# Designing a minibinder for a ubiquinone-binding protein

Target, the ubiquinone-binding protein of Candidatus Mesenet: MIYRYEDESPLNLAVHKLFEVIISIEKYPEFIPWCAAVNIVRKSHCKIIADVIASFKGIKGKYTCEVTFNLPSIQQNCLIEVRAVQGLFKYLHNVWELTPQDENRTIVKFFIEFEFKSPLFQKMFGIAYKHAQKKIISAFKKRIYLLT

Starting binder: QSFIAYLLAIASSGGWTMDDFFELLMAFLDYMERKVEENEDDDDDDDEAWEELEEFFDAFEEAMEKNGLDPEEFRELINQ

This is the structural model for those sequences.
């Protein structure tokens, strides 16, 4: 079963600050539910390769992701793309599009689409996916609120 | 609740294998799936389903340990 979600929200936050929250994936275990660990494998000026451990009650899923991006500016949209290249997902594609409105406001478009390799993880997520989505969205909103 | 508590109590008496625990997990997930499907309006049900999942997994790990089984080894099997 393929999961897909998208959203568009105006935020009272400068594009550079929002970019820093999204790209600092090594800090996700501090505030994203079920994100147990992130290990940066390689980092270059436009790409991050990371190993991620998701955990729920000791049930762990490991995956490697590739993050590609352009740097934020007030003159163009910033795109941050995440793809799973190995592990828990059959595929994962996540896109953040940050459109600055002015110095202190940004429109954020969020898209995610994924499928688990394991039928077991697919079934488990299907039981509680609304709760999981609510918790993850709330965690990002709370983290962003602390910056404003 | 009584279904899961009964099965976990039996499992805690010993003699269960990794395959037995896998079948128990599948039975629990089938039960939960039917329960969620029967409740179309799921504002309150989401929170209750989440709590039941958490309680099950806590008891499940304890029952495995009482059977001399390594919960980490089980988790590695299901991550494949």
């Amino acid at each position: 079963m393929i999961y897909r979600y998208e959203d568009e929200s105006p935020l009272n936050l400068a594009v550079h600050k929002l970019f820093e929250v999204i790209i600092s994936i090594e800090k996700y275990p501090e505030f994203i539910p079920w994100c147990a660990a992130v290990n940066i494998v390689r980092k270059s000026h436009c790409k991050i390769i990371a190993d991620v451990i998701a955990s729920f009650k000791g049930i762990k899923g490991k995956y490697t992701c590739e993050v590609t991006f352009n740097l934020p500016s007030i003159q163009q949209n910033c795109l941050i793309e995440v793809r799973a290249v190995q592990g828990l997902f059959k595929y994962l594609h996540n896109v953040w599009e940050l459109t600055p409105q002015d110095e202190n406001r940004t429109i954020v478009k969020f898209f995610i689409e994924f499928e688990f390799k394991s039928p077991l993880f697919q079934k488990m997520f299907g039981i509680a996916y609304k709760h999981a989505q609510k918790k993850i969205i709330s965690a990002f909103k709370k983290r962003i609120y602390l910056l404003t | 609740q009584s279904f899961i508590a009964y099965l976990l109590a039996i499992a805690s008496s010993g003699g269960w294998t990794m395959d037995d625990f896998f079948e128990l997990l599948m039975a629990f997930l089938d039960y939960m799936e039917r329960k969620v499907e029967e409740n179309e309006d799921d504002d309150d049900d989401d929170d209750e389903a989440w709590e039941e999942l958490e309680e099950f997994f806590d008891a499940f790990e304890e029952a495995m340990e009482k059977n001399g089984l390594d919960p980490e080894e089980f988790r590695e099997l299901i991550n494949q």

All structures and changes in binding described here are computer predictions, not measurements.

## Round 1: Asp46Gly, Phe57Asn, Glu61Leu

In binder helix 3, Asp46 touches target Lys130, Phe57 lies against target Phe56, Lys57, Ile59 and Met124, and Glu61 has no steady partner. What happens when all three change?

The design ranks worse than the start, which remains the reference. No reliable complex emerges, possibly because polar asparagine cannot replace a ring among nonpolar neighbors.

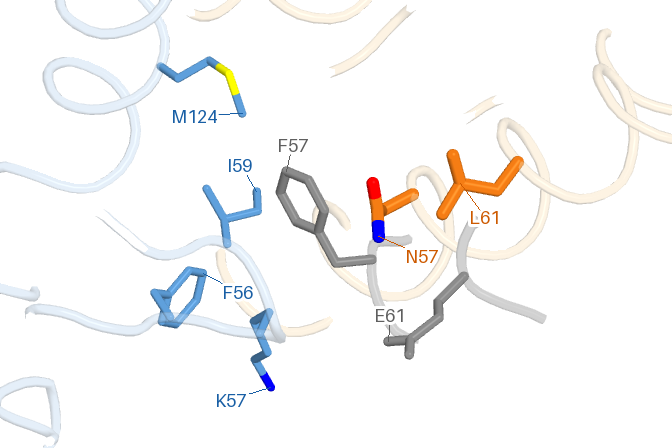
Phe57Asn and Glu61Leu near target Phe56, Lys57, Ile59 and Met124, with old side chains gray, new ones orange and target residues blue. These views use one predicted model apiece and draw its polar contacts as dashes; the discussion ignores those that don't recur across predictions.

## Round 2: Arg75Ser

Arg75, in helix 4, rests on target Gly58 and Ile59. How does serine compare?

Predicted affinity increases, making this the new reference. Ser75 hydrogen-bonds to the backbone of target Gly58 and Lys60 and packs against Lys60. A short, uncharged side chain probably fits better beside that lysine.

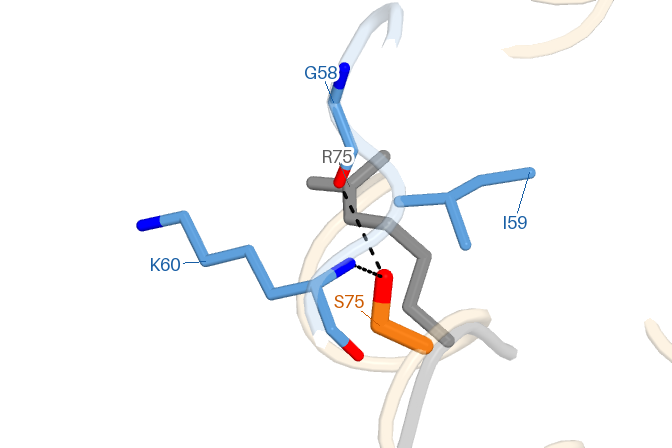
Arg75Ser with target Gly58, Ile59 and Lys60.

## Round 3: Phe57Ala

What if binder Phe57, which covers target Phe56, Lys57, Ile59 and Met124, shrinks to alanine?

The substitution is expected to hurt and is dropped. The model cannot place the binder confidently, suggesting that this reference depends on the ring's packing.

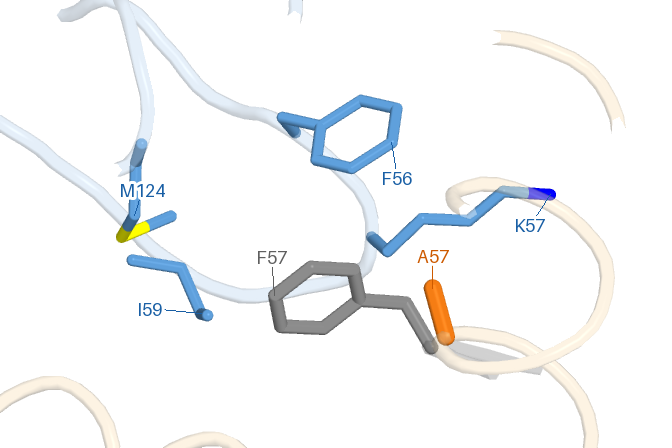
Phe57Ala with target Phe56, Lys57, Ile59 and Met124.

## Round 4: Phe22Tyr, Glu33Asp, Asn79Asp

In helix 2, Phe22 touches target Leu120 and Glu33 pairs with target Lys123. Helix 4's Asn79 meets the target's Lys60 backbone and Phe121. Do close relatives behave differently?

The ranking barely moves, and the reference stays. Asp33 keeps the salt bridge, Tyr22 only grazes Leu120, and Asp79 loses the backbone hydrogen bond. A new salt bridge between binder Asp46 and target Lys130 may offset the losses.

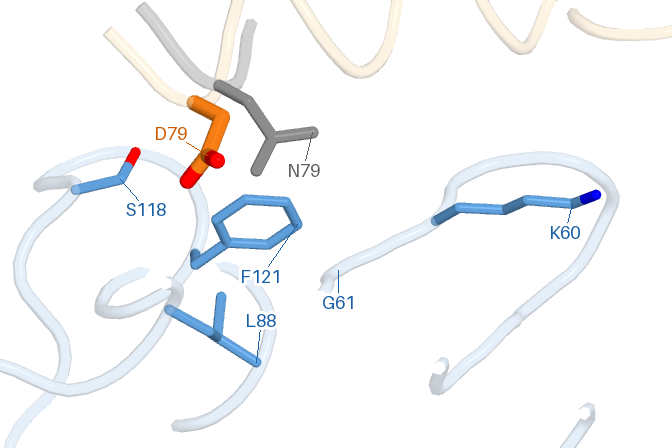
Asn79Asp with target Lys60, Gly61, Leu88, Ser118 and Phe121.

## Round 5: Glu61Phe

Binder Glu61 just brushes target Lys57 and Gly58. What does a ring do here?

Predicted affinity is about unchanged, so Glu61 stays. Phe61 packs against both residues and target Ile59, but the added contact brings no clear gain.

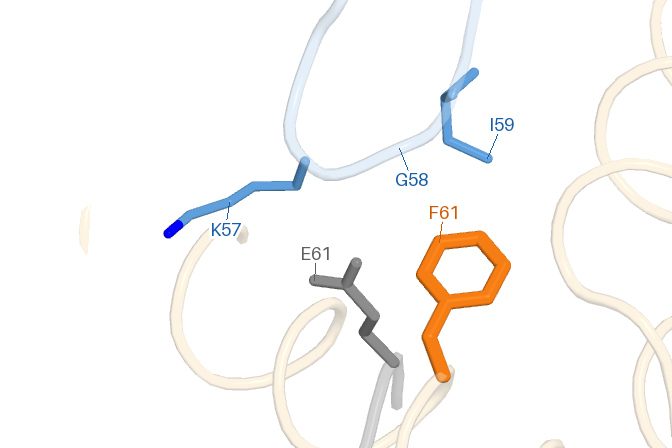
Glu61Phe with target Lys57, Gly58 and Ile59.

## Round 6: Trp50Ser

Trp50, in helix 3, nestles against target Trp34, Phe56, Ala128 and His131, hydrogen-bonding to the histidine. Can serine stand in?

By the model, this design is far less likely to bind, and it is discarded. No dependable placement is found. Serine presumably leaves this largely aromatic site unfilled.

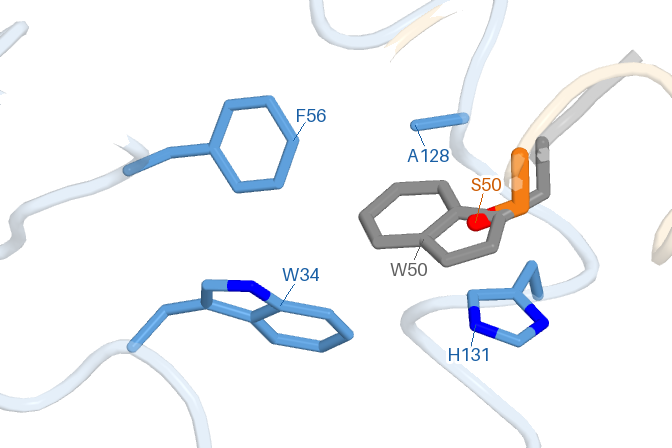
Trp50Ser with target Trp34, Phe56, Ala128 and His131.

## Round 7: Asp46Glu

Binder Asp46 leans on target Lys130. Does a longer acid matter?

The calculation is essentially indifferent, and the reference stands. Glu46 offers the same charge and touches the same lysine.

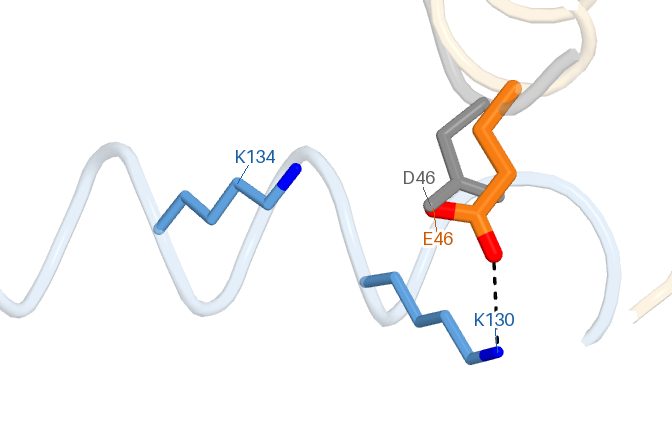
Asp46Glu with target Lys130 and Lys134.

## Round 8: Leu29Tyr, Asp47Glu, Glu54Asp

Helix 2's Leu29 sits against target Leu120, Lys123, Met124 and Ile127. In helix 3, Asp47 grazes target His131, while Glu54 touches target Phe56 and Lys57. How do these replacements fare?

They are strongly disfavored by the calculation and are dropped. The binder's position becomes uncertain. Tyrosine's hydroxyl may suit the greasy patch poorly, but the altered acids could also be responsible.

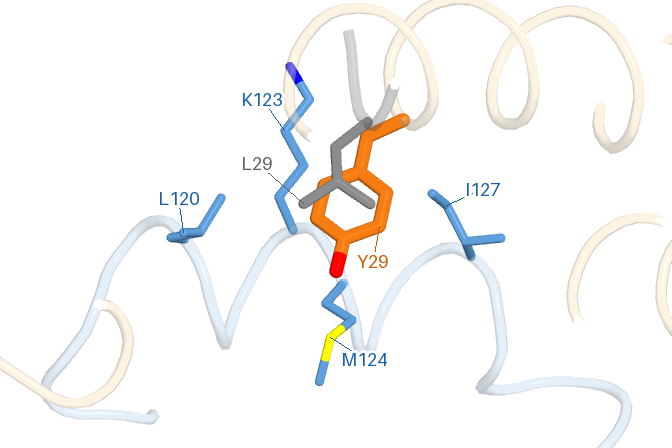
Leu29Tyr with target Leu120, Lys123, Met124 and Ile127.

## Round 9: Trp50Phe, Glu61Met, Asn79Gln

Binder Trp50 occupies the site by target Trp34, Glu61 skims target Lys57 and Gly58, and Asn79 bonds to the target's Lys60 backbone. What follows from changing them together?

The design ranks better and becomes the reference. Phe50 keeps tryptophan's packing partners without the hydrogen bond to target His131, which therefore seems dispensable. Met61 reaches target Ile59, Gln79 retains asparagine's contacts, and binder Asp47 gains a salt bridge to target Lys134. Their individual contributions cannot be separated.

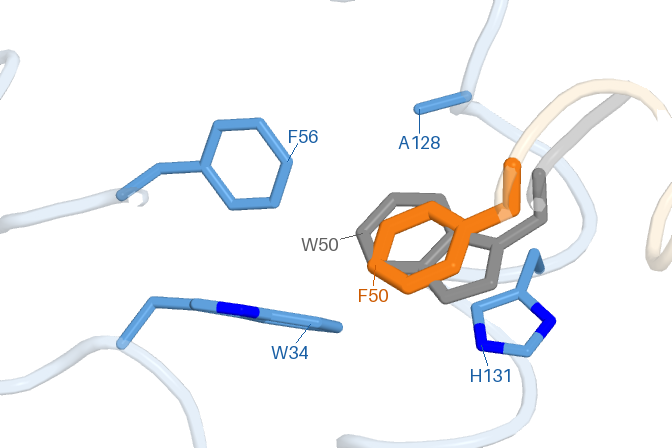
Trp50Phe with target Trp34, Phe56, Ala128 and His131.

## Round 10: Leu25Met, Val36Met, Ile78Ala

In helix 2, Leu25 and Val36 hardly reach target Leu120 and Ile127, respectively. Helix 4's Ile78 contacts target Ile59, Leu120 and Phe121, with a backbone hydrogen bond to Ser118. What does redistributing this bulk do?

Predicted affinity increases sharply, and all three carry forward into the reference. Both methionines pack on those previously distant partners, while Ala78 gives up only Ile59. Binder Met26 now meets target Pro119 and Lys123, and binder Glu72 meets target Lys60. Together, longer side chains in helix 2 and a smaller one in helix 4 may seat the binder more snugly.

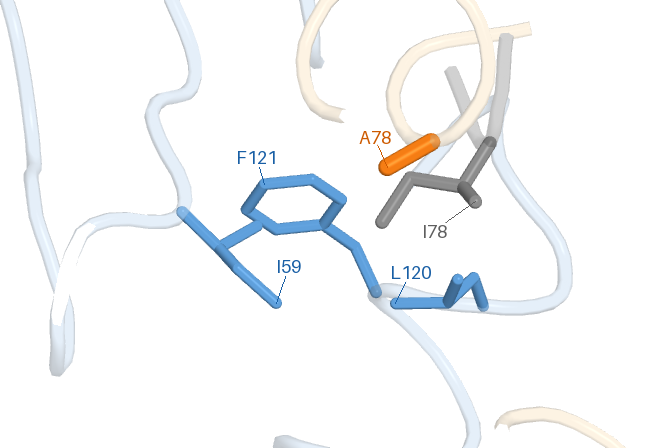
Ile78Ala with target Ile59, Leu120 and Phe121.

## Round 11: Asp30Glu, Asp46Asn, Glu54Arg

Binder Asp30 (helix 2) and Asp46 form salt bridges with target Lys123 and Lys130, and Glu54 lies by target Phe56 and Lys57. How does the model respond to changing these acids?

It finds binding less likely, so the reference holds. Both salt bridges disappear, and Arg54 brings positive charge close to target Lys57. Poorer charge matching is a plausible cause.

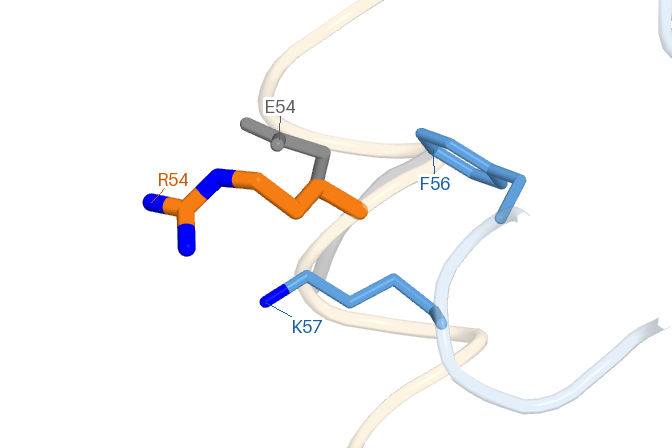
Glu54Arg with target Phe56 and Lys57.

## Round 12: Asp30Asn, Asp44Glu, Phe57Ala

Binder Asp30 pairs with target Lys123, helix 3's Asp44 has no steady partner, and Phe57 still covers the patch around target Ile59. What is the combined effect?

The design ranks about level and is not adopted. Asn30 hydrogen-bonds to Lys123, Glu44 stays free, and Ala57 touches only target Lys57, while binder Leu53 gains target Met124. Unlike in round 3, alanine is tolerated, perhaps because the interface now has more support elsewhere.

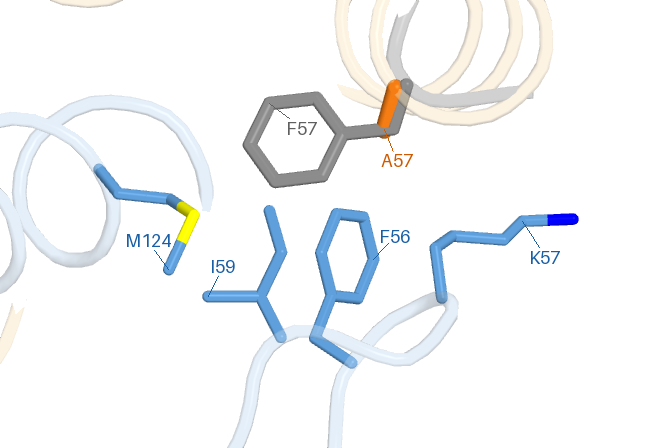
Phe57Ala with target Phe56, Lys57, Ile59 and Met124.

## Round 13: Glu37Gln, Glu40Pro, Asp43Glu

These binder positions, in helix 2, the following loop and helix 3, make no lasting target contact. Do they influence the prediction?

Predicted affinity hardly changes, and the reference stays. The new residues also remain clear of the target, which likely explains it.

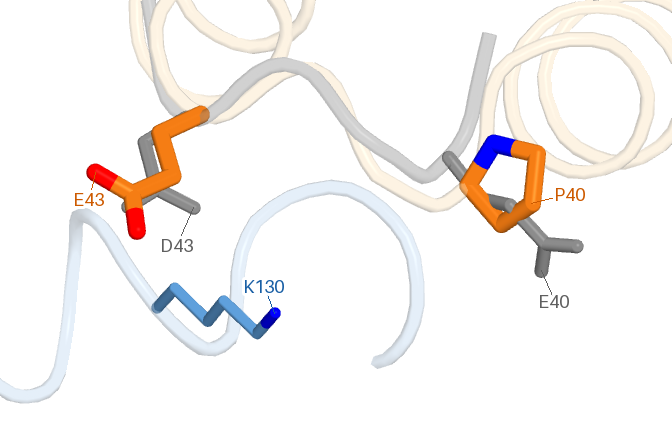
Glu40Pro and Asp43Glu with target Lys130.

## Round 14: Phe50Leu, Glu54Gln, Phe57Trp

Binder Phe50, Glu54 and Phe57 all touch target Phe56 from helix 3. How does a different trio perform?

It ranks far worse and is set aside, with no trustworthy complex. Leucine may underfill its site, tryptophan may crowd its own, and glutamine removes a negative charge near target Lys57.

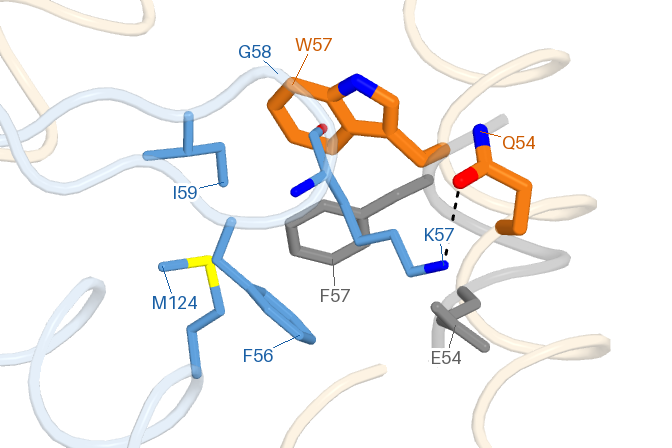
Phe57Trp and Glu54Gln with target Phe56, Lys57, Gly58, Ile59 and Met124.

## Round 15: Phe22Tyr, Leu29Phe, Asp46Asn

Binder Phe22 touches target Leu120, Leu29 spans the target helix from Leu120 to Ile127, and Asp46 pairs with target Lys130. What comes of these swaps?

They are expected neither to help nor to hurt, leaving the reference in place. All keep their packing partners, though Asn46 loses the salt bridge. Position 29 apparently has room for a nonpolar ring.

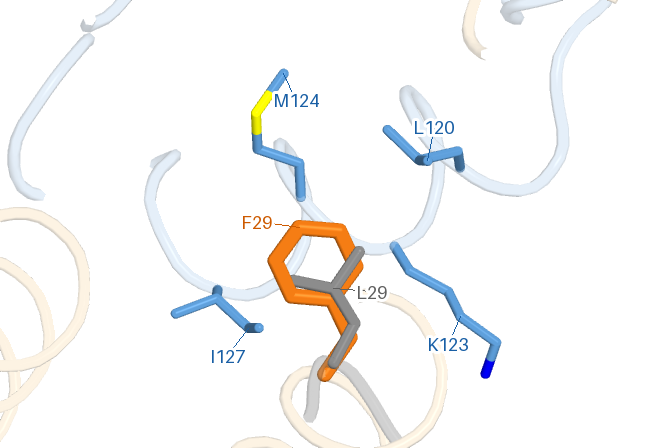
Leu29Phe with target Leu120, Lys123, Met124 and Ile127.

## Round 16: Asp46Glu, Phe50Thr, Met61Ser

Binder Asp46 pairs with target Lys130, Phe50 fills the aromatic site, and Met61 touches target Ile59. Where does this combination rank?

It ranks far worse and is dropped. Glu46 touches target Lys130 and His131 without a salt bridge, Ser61 loses contact, and Thr50 trades its packing for a hydrogen bond to His131. Round 6 makes the missing ring the leading suspect.

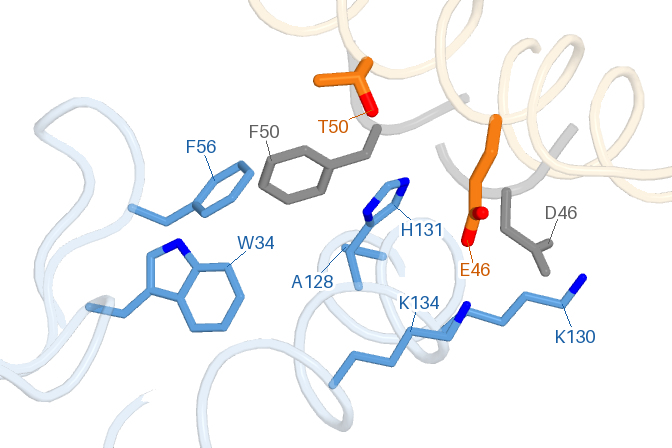
Phe50Thr and Asp46Glu with target Trp34, Phe56, Ala128, Lys130, His131 and Lys134.

## Round 17: Glu33Asp, Phe50Asn, Ala78Ile

Binder Glu33 meets target Lys123 and Ile127, Phe50 sits by target Trp34, and Ala78 touches target Leu120 and Phe121. What do these substitutions bring?

Predicted affinity decreases steeply, and the reference is retained. Asp33 keeps its salt bridge, but Asn50 makes no steady contact. Ile78 reaches target Ile59 and Met124, while binder Met25 and Met26 lose contacts. The vacated aromatic site probably matters, and isoleucine may also wedge helix 2 away.

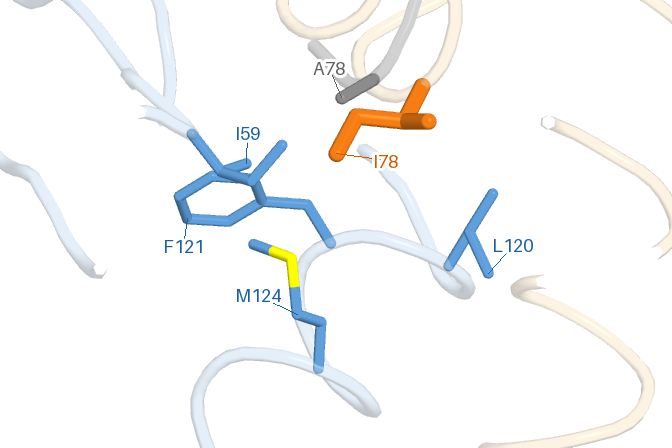
Ala78Ile with target Ile59, Leu120, Phe121 and Met124.

## The final design

The best design comes from round 10 and ranks far better than the start, with a confidently predicted interface. It carries Leu25Met, Val36Met, Trp50Phe, Glu61Met, Arg75Ser, Ile78Ala and Asn79Gln.

Final binder: QSFIAYLLAIASSGGWTMDDFFELMMAFLDYMERKMEENEDDDDDDDEAFEELEEFFDAFMEAMEKNGLDPEEFSELAQQ

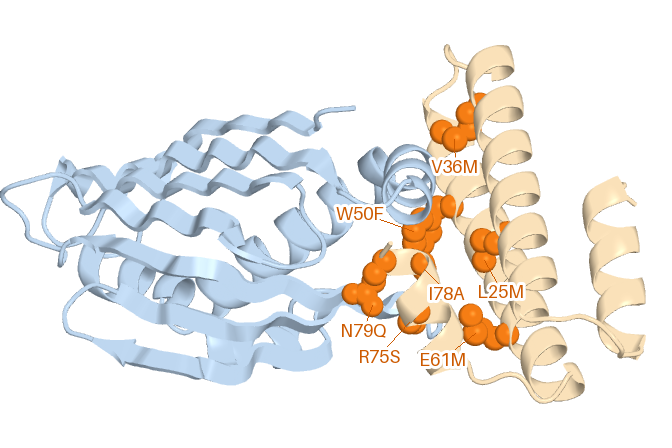
The final complex, with the target pale blue, the binder pale orange and side chains differing from the start as orange spheres.

## What this target wants

The predictions most clearly favor phenylalanine or tryptophan at binder position 50, against target Trp34, Phe56, Ala128 and His131. Every design without an aromatic ring there ranks far worse. Phenylalanine also suits position 57, although a later design tolerates its loss.

Along the target helix bearing Leu120 and Ile127, the model favors nonpolar packing: leucine or phenylalanine at binder position 29, and methionines at 25 and 36 combined with alanine at 78. The target's Lys60 backbone suits serine at binder position 75 and an amide at 79.

Binder acids at 30, 33, 46 and 58 complement target Lys123, Lys130 and Lys57, though the charges at 30 and 46 appear individually expendable. The calculations argue against small polar residues at 50, arginine at 75 and, more tentatively, tyrosine at 29 or positive charge at 54.